# Mutating a minibinder against a Polaribacter HMA domain-containing protein

The target was an HMA domain-containing protein from *Polaribacter glomeratus*, possibly a single domain of it.

Target sequence: MNKKKKKMKTKNNEKKSLRKTISYLFFFIILIFSNCNKDDTQPNCGCDSETKAIINESTQLIGAITYKEQTQSNSYYTNRYWITITDSSCSNCAQHMIVCNEDLITNEILSILNSQTSLNVKFSGELKEVCEKRFDISNISYQLLTLTKIELQ

Starting binder: DILSDMSKAISNGDEKLFKKVLDKMLSGHSEKDKEEVKKIMIEVFKQIQQVKSNPFLAIHTARNMMVAKFGLSKEEVPIPNDKIKAVQKAQASQ

Here is the predicted structure of the unmutated complex.
């Protein structure tokens, strides 16, 4: 088919406009969640709650970072990054830490995770209580993590 | 406006109002594009409802889903640290 169709030009401009509209949708979500609750106090749980424990940088703790996609409609804390620690002295133990401040995850780590399902990282941060706990095996814990440092092992 | 209606929809979990806001924001686009975007954004809306009391998780959940499902770059959906810090600073001073 020869010629530049007016319809084809319009479609290319619509694609760029559509991506801008999608970016504006996200910007509105940021604005909505950036406004403070006027009447609410900070909850006892969540990323804005008090720190329950600190993982110092000197501990040099190693965990596996993964992106946890939603697999069920009623799953909690999905579609975000988790750091998981297993304990060789306890075969059924796992500690899942759901990352609060994902911007601290470096582009180097994110690039590797594009081709790998998990990656060992050295990290430090502040642990906070989850609002909703998954009910799985008794030796599995879930916490929220505000990173203070994260780096490749 | 649109921002006020979106805020009400998210706060109240009002999916019908959220769909109306989406229709307004997408009005300049084809029906095929509108339906595709709405389907994904309704999924985002539902996930945000589960974590909406935690603004950091809600923002990151929405961003991660939108990056994955729309094929966006992180530069197209930036999270400005200054805005998040300003919100937390304003909360502390109030």
């Amino acid at each position: 088919m020869n010629k530049k169709k007016k319809k084809m030009k319009t479609k290319n401009n619509e694609k760029k406009s559509l991506r801008k509209t999608i970016s504006y949708l996200f910007f509105f979500i940021i604005l909505i969640f950036s406004n403070c609750n006027k009447d609410d106090t900070q909850p006892n749980c969540g990323c804005d709650s008090e720190t329950k424990a600190i993982i110092n940088e000197s501990t040099q703790l190693i965990g596996a970072i993964t992106y946890k996609e939603q697999t069920q409609s009623n799953s909690y804390y999905t579609n975000r990054y988790w750091i998981t620690i297993t304990d060789s002295s306890c075969s059924n133990c796992a500690q899942h830490m759901i990352v609060c401040n994902e911007d601290l995850i470096t582009n180097e780590i994110l690039s590797i995770l594009n081709s790998q399902t998990s990656l060992n990282v050295k990290f430090s941060g502040e642990l906070k209580e989850v609002c909703e706990k998954r009910f799985d095996i008794s030796n599995i814990s879930y916490q929220l993590l505000t990173l203070t440092k994260i780096e490749l092992q | 406006d649109i921002l006020s209606d979106m805020s009400k929809a998210i706060s109240n979990g009002d999916e019908k109002l959220f769909k109306k806001v989406l229709d307004k924001m997408l009005s300049g686009h084809s029906e095929k594009d509108k339906e595709e975007v709405k389907k994904i954004m309704i999924e985002v809306f539902k996930q945000i409802q589960q974590v909406k009391s935690n603004p950091f998780l809600a923002i990151h959940t929405a961003r991660n889903m939108m990056v994955a499902k729309f094929g966006l770059s992180k530069e197209e959906v930036p999270i400005p640290n200054d805005k998040i810090k300003a919100v937390q600073k304003a909360q502390a001073s109030q």

All structures and binding outcomes here were predicted from modelled interfaces, not measured.

## 1. L3P/N81F

The starting binder was the first reference. Its Leu3, in helix 1, lay against target Phe28, Leu31 and Ile32, while Asn81, in helix 5, grazed target Asp103. The mutant was predicted to perform worse than the reference and was dropped. It had no reliable pose; proline may have disturbed the helix, although Phe81 could also have been responsible.

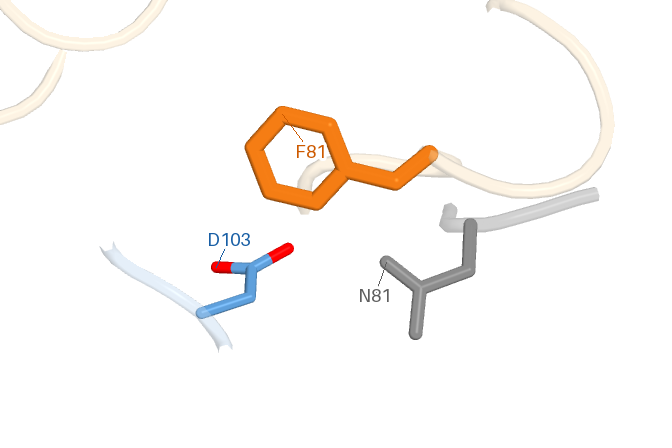
N81F near target Asp103, with the old side chain gray, the new one orange and target residues blue. Only one of the repeated predictions is pictured each time, with dashes for its possible hydrogen bonds; the discussion ignores those that don't recur across predictions.

## 2. F56Y/S73A

Binder Phe56, in helix 4, touched target Cys47, and loop residue Ser73 brushed target Arg19. With these mutations, predicted recognition continued about unaltered, so the reference stayed. The pose shifted, leaving Tyr56 without a steady partner and Ala73 still brushing Arg19. The Cys47 contact seemed dispensable.

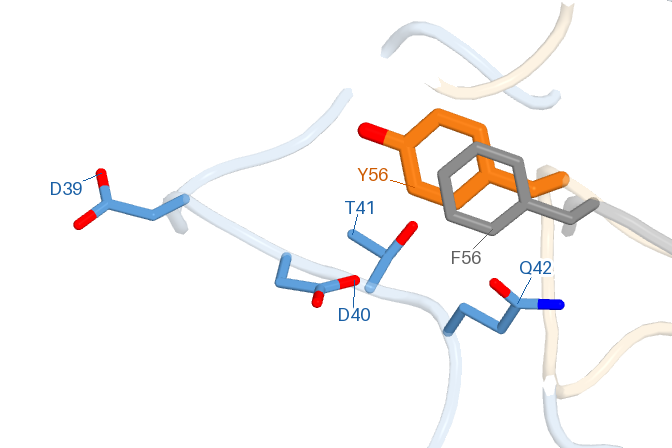
F56Y with target Asp39, Asp40, Thr41 and Gln42.

## 3. A62F/R63L

In binder helix 4, Ala62 sat against target Phe26 and Ile29; Arg63 touched Phe26 and formed a salt bridge with target Asp103. The pair was likely detrimental to binding and was discarded. No dependable pose emerged. Phenylalanine may have overfilled alanine's space, and leucine could not supply arginine's charge.

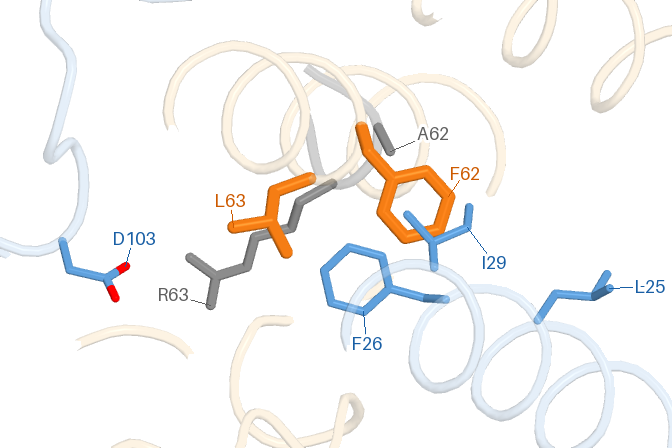
A62F/R63L with target Leu25, Phe26, Ile29 and Asp103.

## 4. R63I/V87R

Binder Arg63, the partner of target Phe26 and Asp103, changed along with helix 5 Val87, which skimmed target Ser34. This form was predicted to perform worse than the reference and was not kept. Its placement was uncertain. Both Arg63 replacements removed the salt bridge, a plausible shared cause, though neither was tested alone.

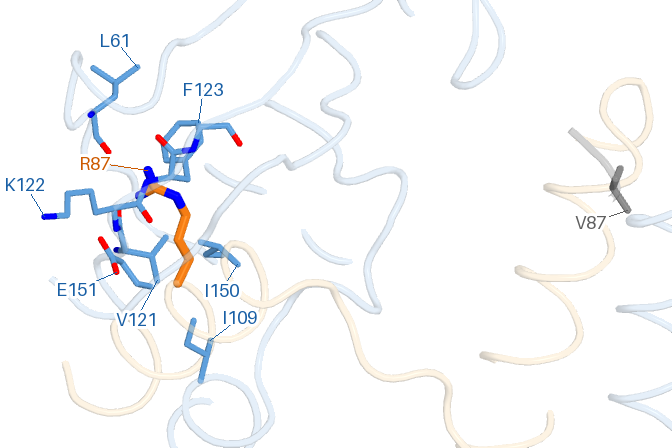
V87R with target residues including Leu61, Ile109, Phe123 and Glu151.

## 5. M66V/E76W

Binder Met66, in helix 4, contacted target Ile22 and Phe26. Loop residue Glu76 formed a salt bridge with target Arg19 and a backbone hydrogen bond to target Ser23. Predicted recognition deteriorated, and the reference stood. The model found no convincing pose. Valine has less reach than methionine and tryptophan lacks the negative charge, so either could have mattered.

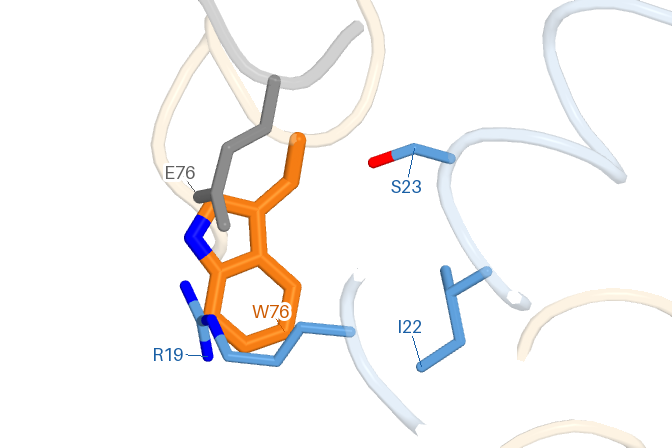
E76W with target Arg19, Ile22 and Ser23.

## 6. L3Q/K83I

Binder Leu3 rested on target Phe28, Leu31 and Ile32, while Lys83, in helix 5, lightly touched target Ile30 and Leu31. The pair was likely beneficial for binding, and this mutant became the reference.

Gln3 only grazed Leu31, and Ile83 brushed Ile30, Leu31 and target Ser34. Binder Gln47 gained a hydrogen bond to target Asn56, while some packing elsewhere was lost. Isoleucine may have suited this greasy helix better than lysine, but such light contacts explained little. Leu3 was evidently replaceable, so its loss alone probably did not explain mutant 1.

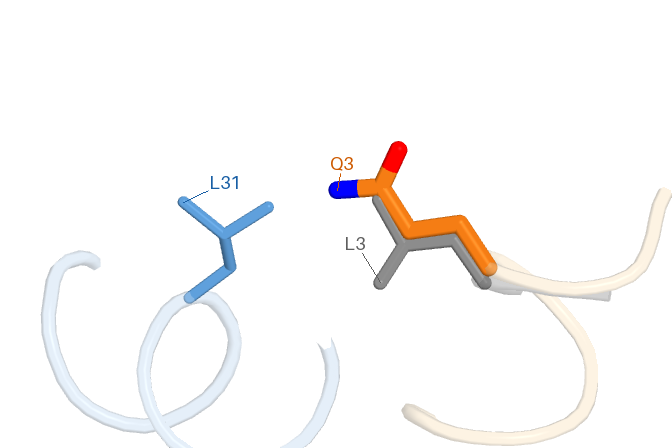
L3Q beside target Leu31.

## 7. E76R/I84N

Binder Glu76 paired with target Arg19 and bonded through its backbone to target Ser23; Ile84, in helix 5, lay against target Asp87. The mutant was predicted to perform far worse than the reference and was dropped. No reliable pose remained. Like tryptophan earlier, arginine removed the acid facing Arg19, and it could also repel that residue. Asn84 may separately have weakened packing.

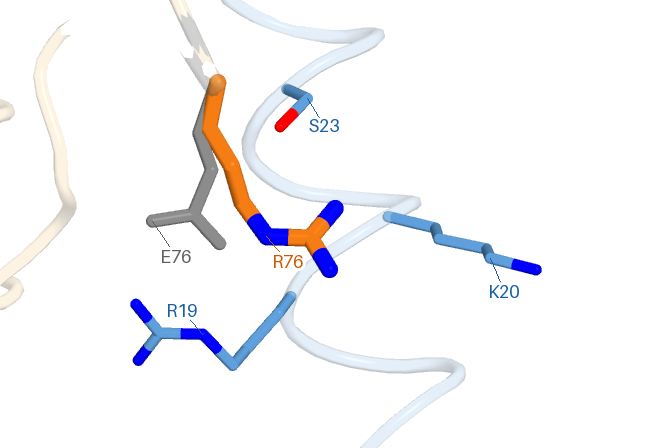
E76R with target Arg19, Lys20 and Ser23.

## 8. I59F/A92L

Binder Ile59, in helix 4, nestled against target Ile30 and Phe33. Ala92, in helix 5, skimmed target Ser138 through Ser141. Predicted recognition deteriorated sharply, so the reference stayed. The mutant could not be placed with confidence. Both mutations added bulk, suggesting crowding at one site or both.

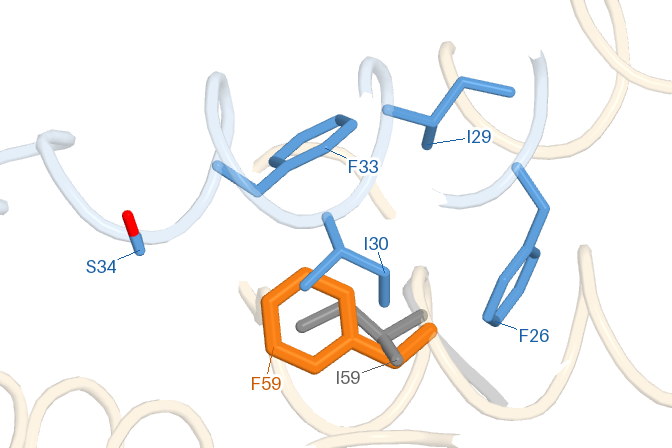
I59F with target Phe26, Ile29, Ile30, Phe33 and Ser34.

## 9. H29L/Q88L

Binder loop residue His29 touched target Ser17 and Leu18 and hydrogen-bonded to Thr21. Gln88, in helix 5, touched target Cys93 and Asn139 and hydrogen-bonded to Ser141 and the Ala94 backbone. These mutations were likely beneficial for binding and were carried forward.

Leu29 lay against Leu18, and Leu88 against Cys93, Ala94 and Asn139; binder Ile84 also reached Cys93. Nonpolar packing apparently outweighed the lost hydrogen bonds, which must compete with water, though neither leucine could be credited alone.

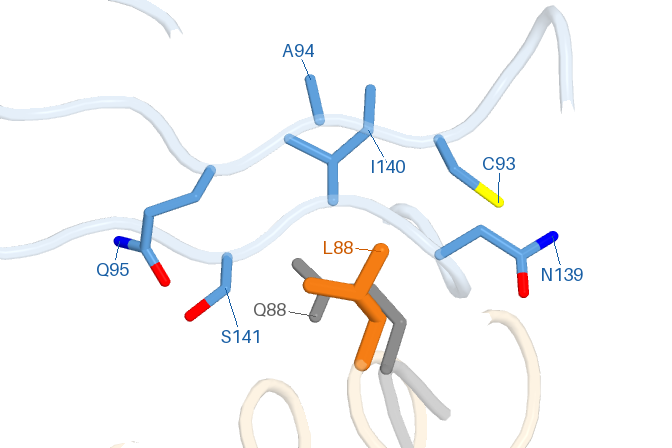
Q88L with target Cys93, Ala94, Gln95 and Asn139 through Ser141.

## 10. Q47R/P55A

Binder Gln47, in helix 3, hydrogen-bonded to target Asn56 and touched Thr59. Pro55, early in helix 4, met target Phe33 and Cys36. This form was predicted to perform much worse than the reference and was discarded. Its pose was unresolved. Arginine may have fitted the polar site poorly, or alanine may have sacrificed proline's rigidity and packing.

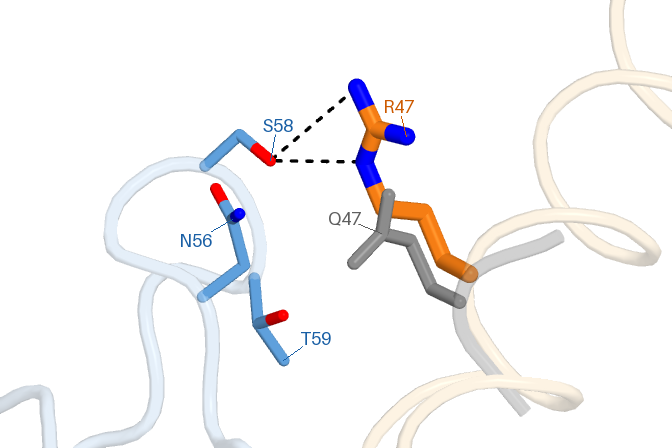
Q47R with target Asn56, Ser58 and Thr59.

## 11. S53F/V87L

Binder loop residue Ser53 hydrogen-bonded through its backbone to target Lys38 and also bonded to the target Lys52 backbone. Binder Val87 grazed target Phe33 and Ser34. Predicted recognition fell steeply, and the reference was retained. No trustworthy pose formed. Phenylalanine may have disrupted the polar loop contacts, but both Val87 mutants also carried larger side chains there, so crowding remained possible.

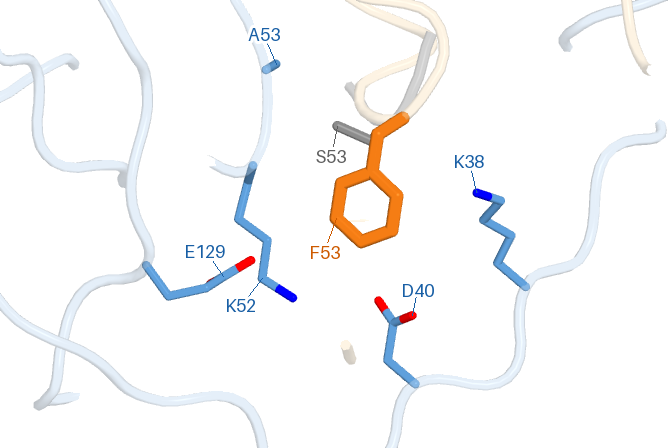
S53F with target Lys38, Asp40, Lys52, Ala53 and Glu129.

## 12. F56L/F70A

In helix 4 of this reference, Phe56 lay against target Ile85 and Gln95, and Phe70 against target Ile22. The pair was likely very detrimental to binding and was dropped. The model gave no dependable placement. Losing aromatic surface was a plausible cause; the tolerated Tyr56 had kept its ring, albeit in a different pose.

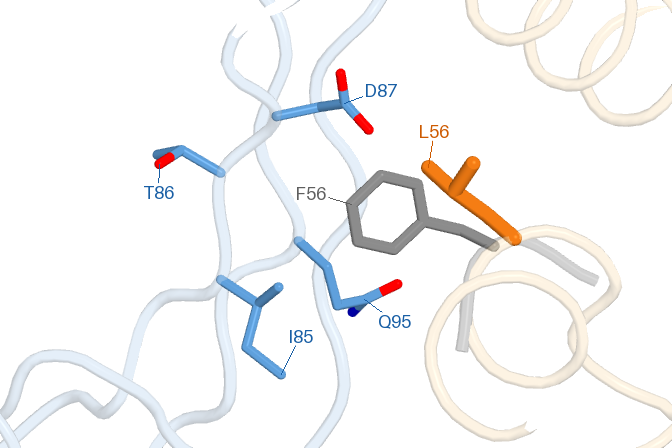
F56L with target Ile85, Thr86, Asp87 and Gln95.

## 13. V77L/I84L

Binder loop residue Val77 touched target Phe26, and Ile84 touched target Asp87 and Cys93. The mutant was predicted to perform better than the reference and replaced it.

Leu77 reached target Ser23 as well as Phe26, while Leu84 kept Asp87 and exchanged Cys93 for Cys90. Binder Ile59 regained Phe26, although binder Val37 lost target Ile22. Modest reshaping probably improved the fit while preserving hydrophobicity, unlike the earlier Asn84, but the two contributions were not separated.

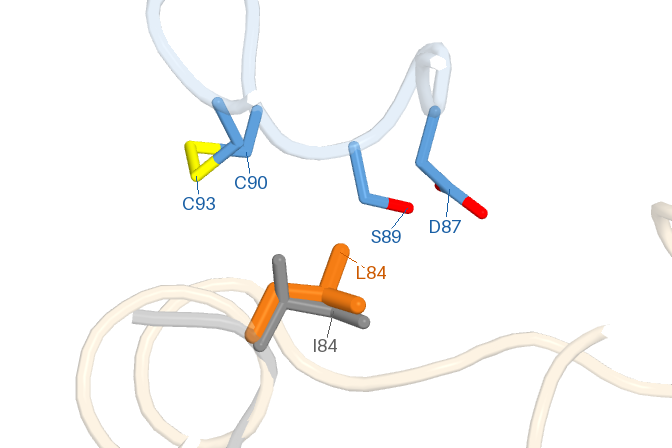
I84L with target Asp87, Ser89, Cys90 and Cys93.

## 14. Q50H/P80I

Binder Gln50, in helix 3, lay against target Ile54, their backbones hydrogen-bonded. Loop residue Pro80 contacted target Ile30. Predicted recognition deteriorated greatly, so neither mutation was kept. The pose became uncertain. Histidine could in principle retain a backbone bond, but its ring may have fitted badly, or removing proline may have loosened the loop.

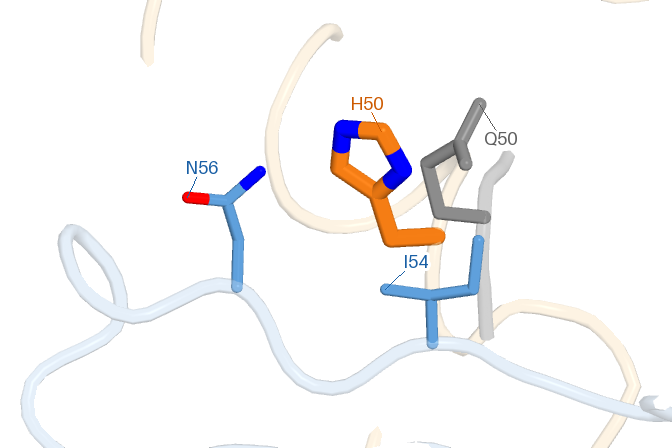
Q50H with target Ile54 and Asn56.

## 15. M6N/K85Y

Binder Met6, in helix 1, rested on target Ile32; Lys85, in helix 5, ran alongside target Cys90 and Asn139. These mutations were likely strongly detrimental to binding and were discarded. No credible pose resulted. Short, polar asparagine probably covered Ile32 poorly, and tyrosine may have lacked the flexibility needed at position 85.

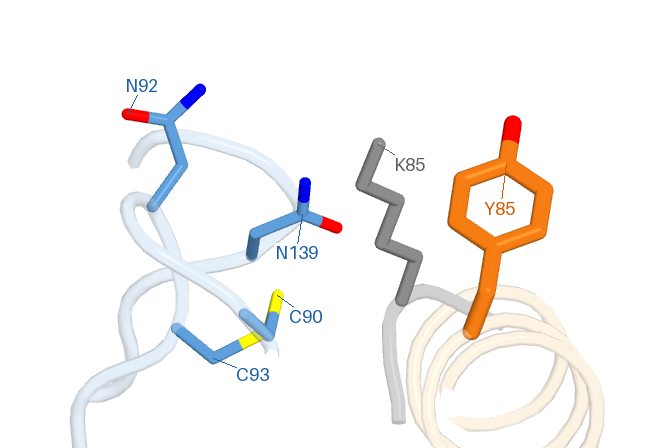
K85Y with target Cys90, Asn92, Cys93 and Asn139.

## 16. M41L/V51H

In binder helix 3, Met41 contacted target Leu25 and Val51 contacted target Ala53. This form was predicted to perform far worse than the reference, which stayed.

Leu41 only grazed Leu25, and His51 merely brushed target Ala53, Ile54, Ile55 and Leu127. Despite some new packing elsewhere, the hydrogen bonds from binder Gln47 to target Asn56 and binder Gln50 to target Ile54 disappeared. The larger histidine may have displaced helix 3, though leucine's shorter reach could also have contributed.

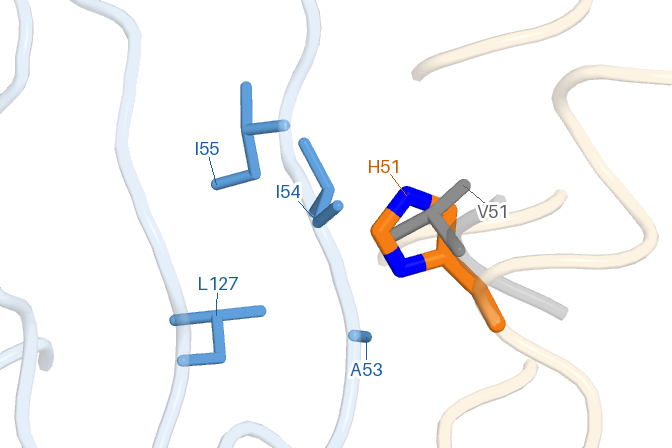
V51H with target Ala53, Ile54, Ile55 and Leu127.

## What this target wants from a binder

The best design was mutant 13, carrying L3Q/H29L/V77L/K83I/I84L/Q88L. Its predicted binding was far better than the starting binder's, with a confidently modelled interface.

Final binder: DIQSDMSKAISNGDEKLFKKVLDKMLSGLSEKDKEEVKKIMIEVFKQIQQVKSNPFLAIHTARNMMVAKFGLSKEELPIPNDILKAVLKAQASQ

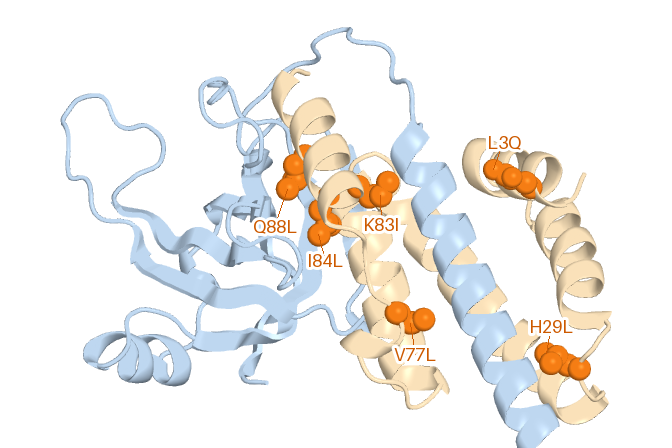
The final complex, with the target pale blue, the binder pale orange and side chains that differ from the start as orange spheres.

The predictions favored nonpolar coverage of the target helix from Leu18 to Phe33, supplied by binder Met6, Leu29, Met41, Ile59, a small Ala62, Met66, Phe70, Leu77 and Ile83. On the neighboring surface, they favored an aromatic residue at binder position 56 against target Ile85, and leucines at 84 and 88 against target Cys90 and Cys93.

They also favored keeping the polar anchors: binder Glu76 with target Arg19, Arg63 with target Asp87 (Asp103 at the start), Gln47 with target Asn56, and the hydrogen bonds of binder Gln50 and Ser53.

Mutants fared worse in the predictions when they removed those charges, enlarged binder positions 51, 53, 59, 62 or 87, replaced Pro55 or Pro80, or put proline into helix 1. Because every mutation came with a partner, these preferences for individual positions remained inferences.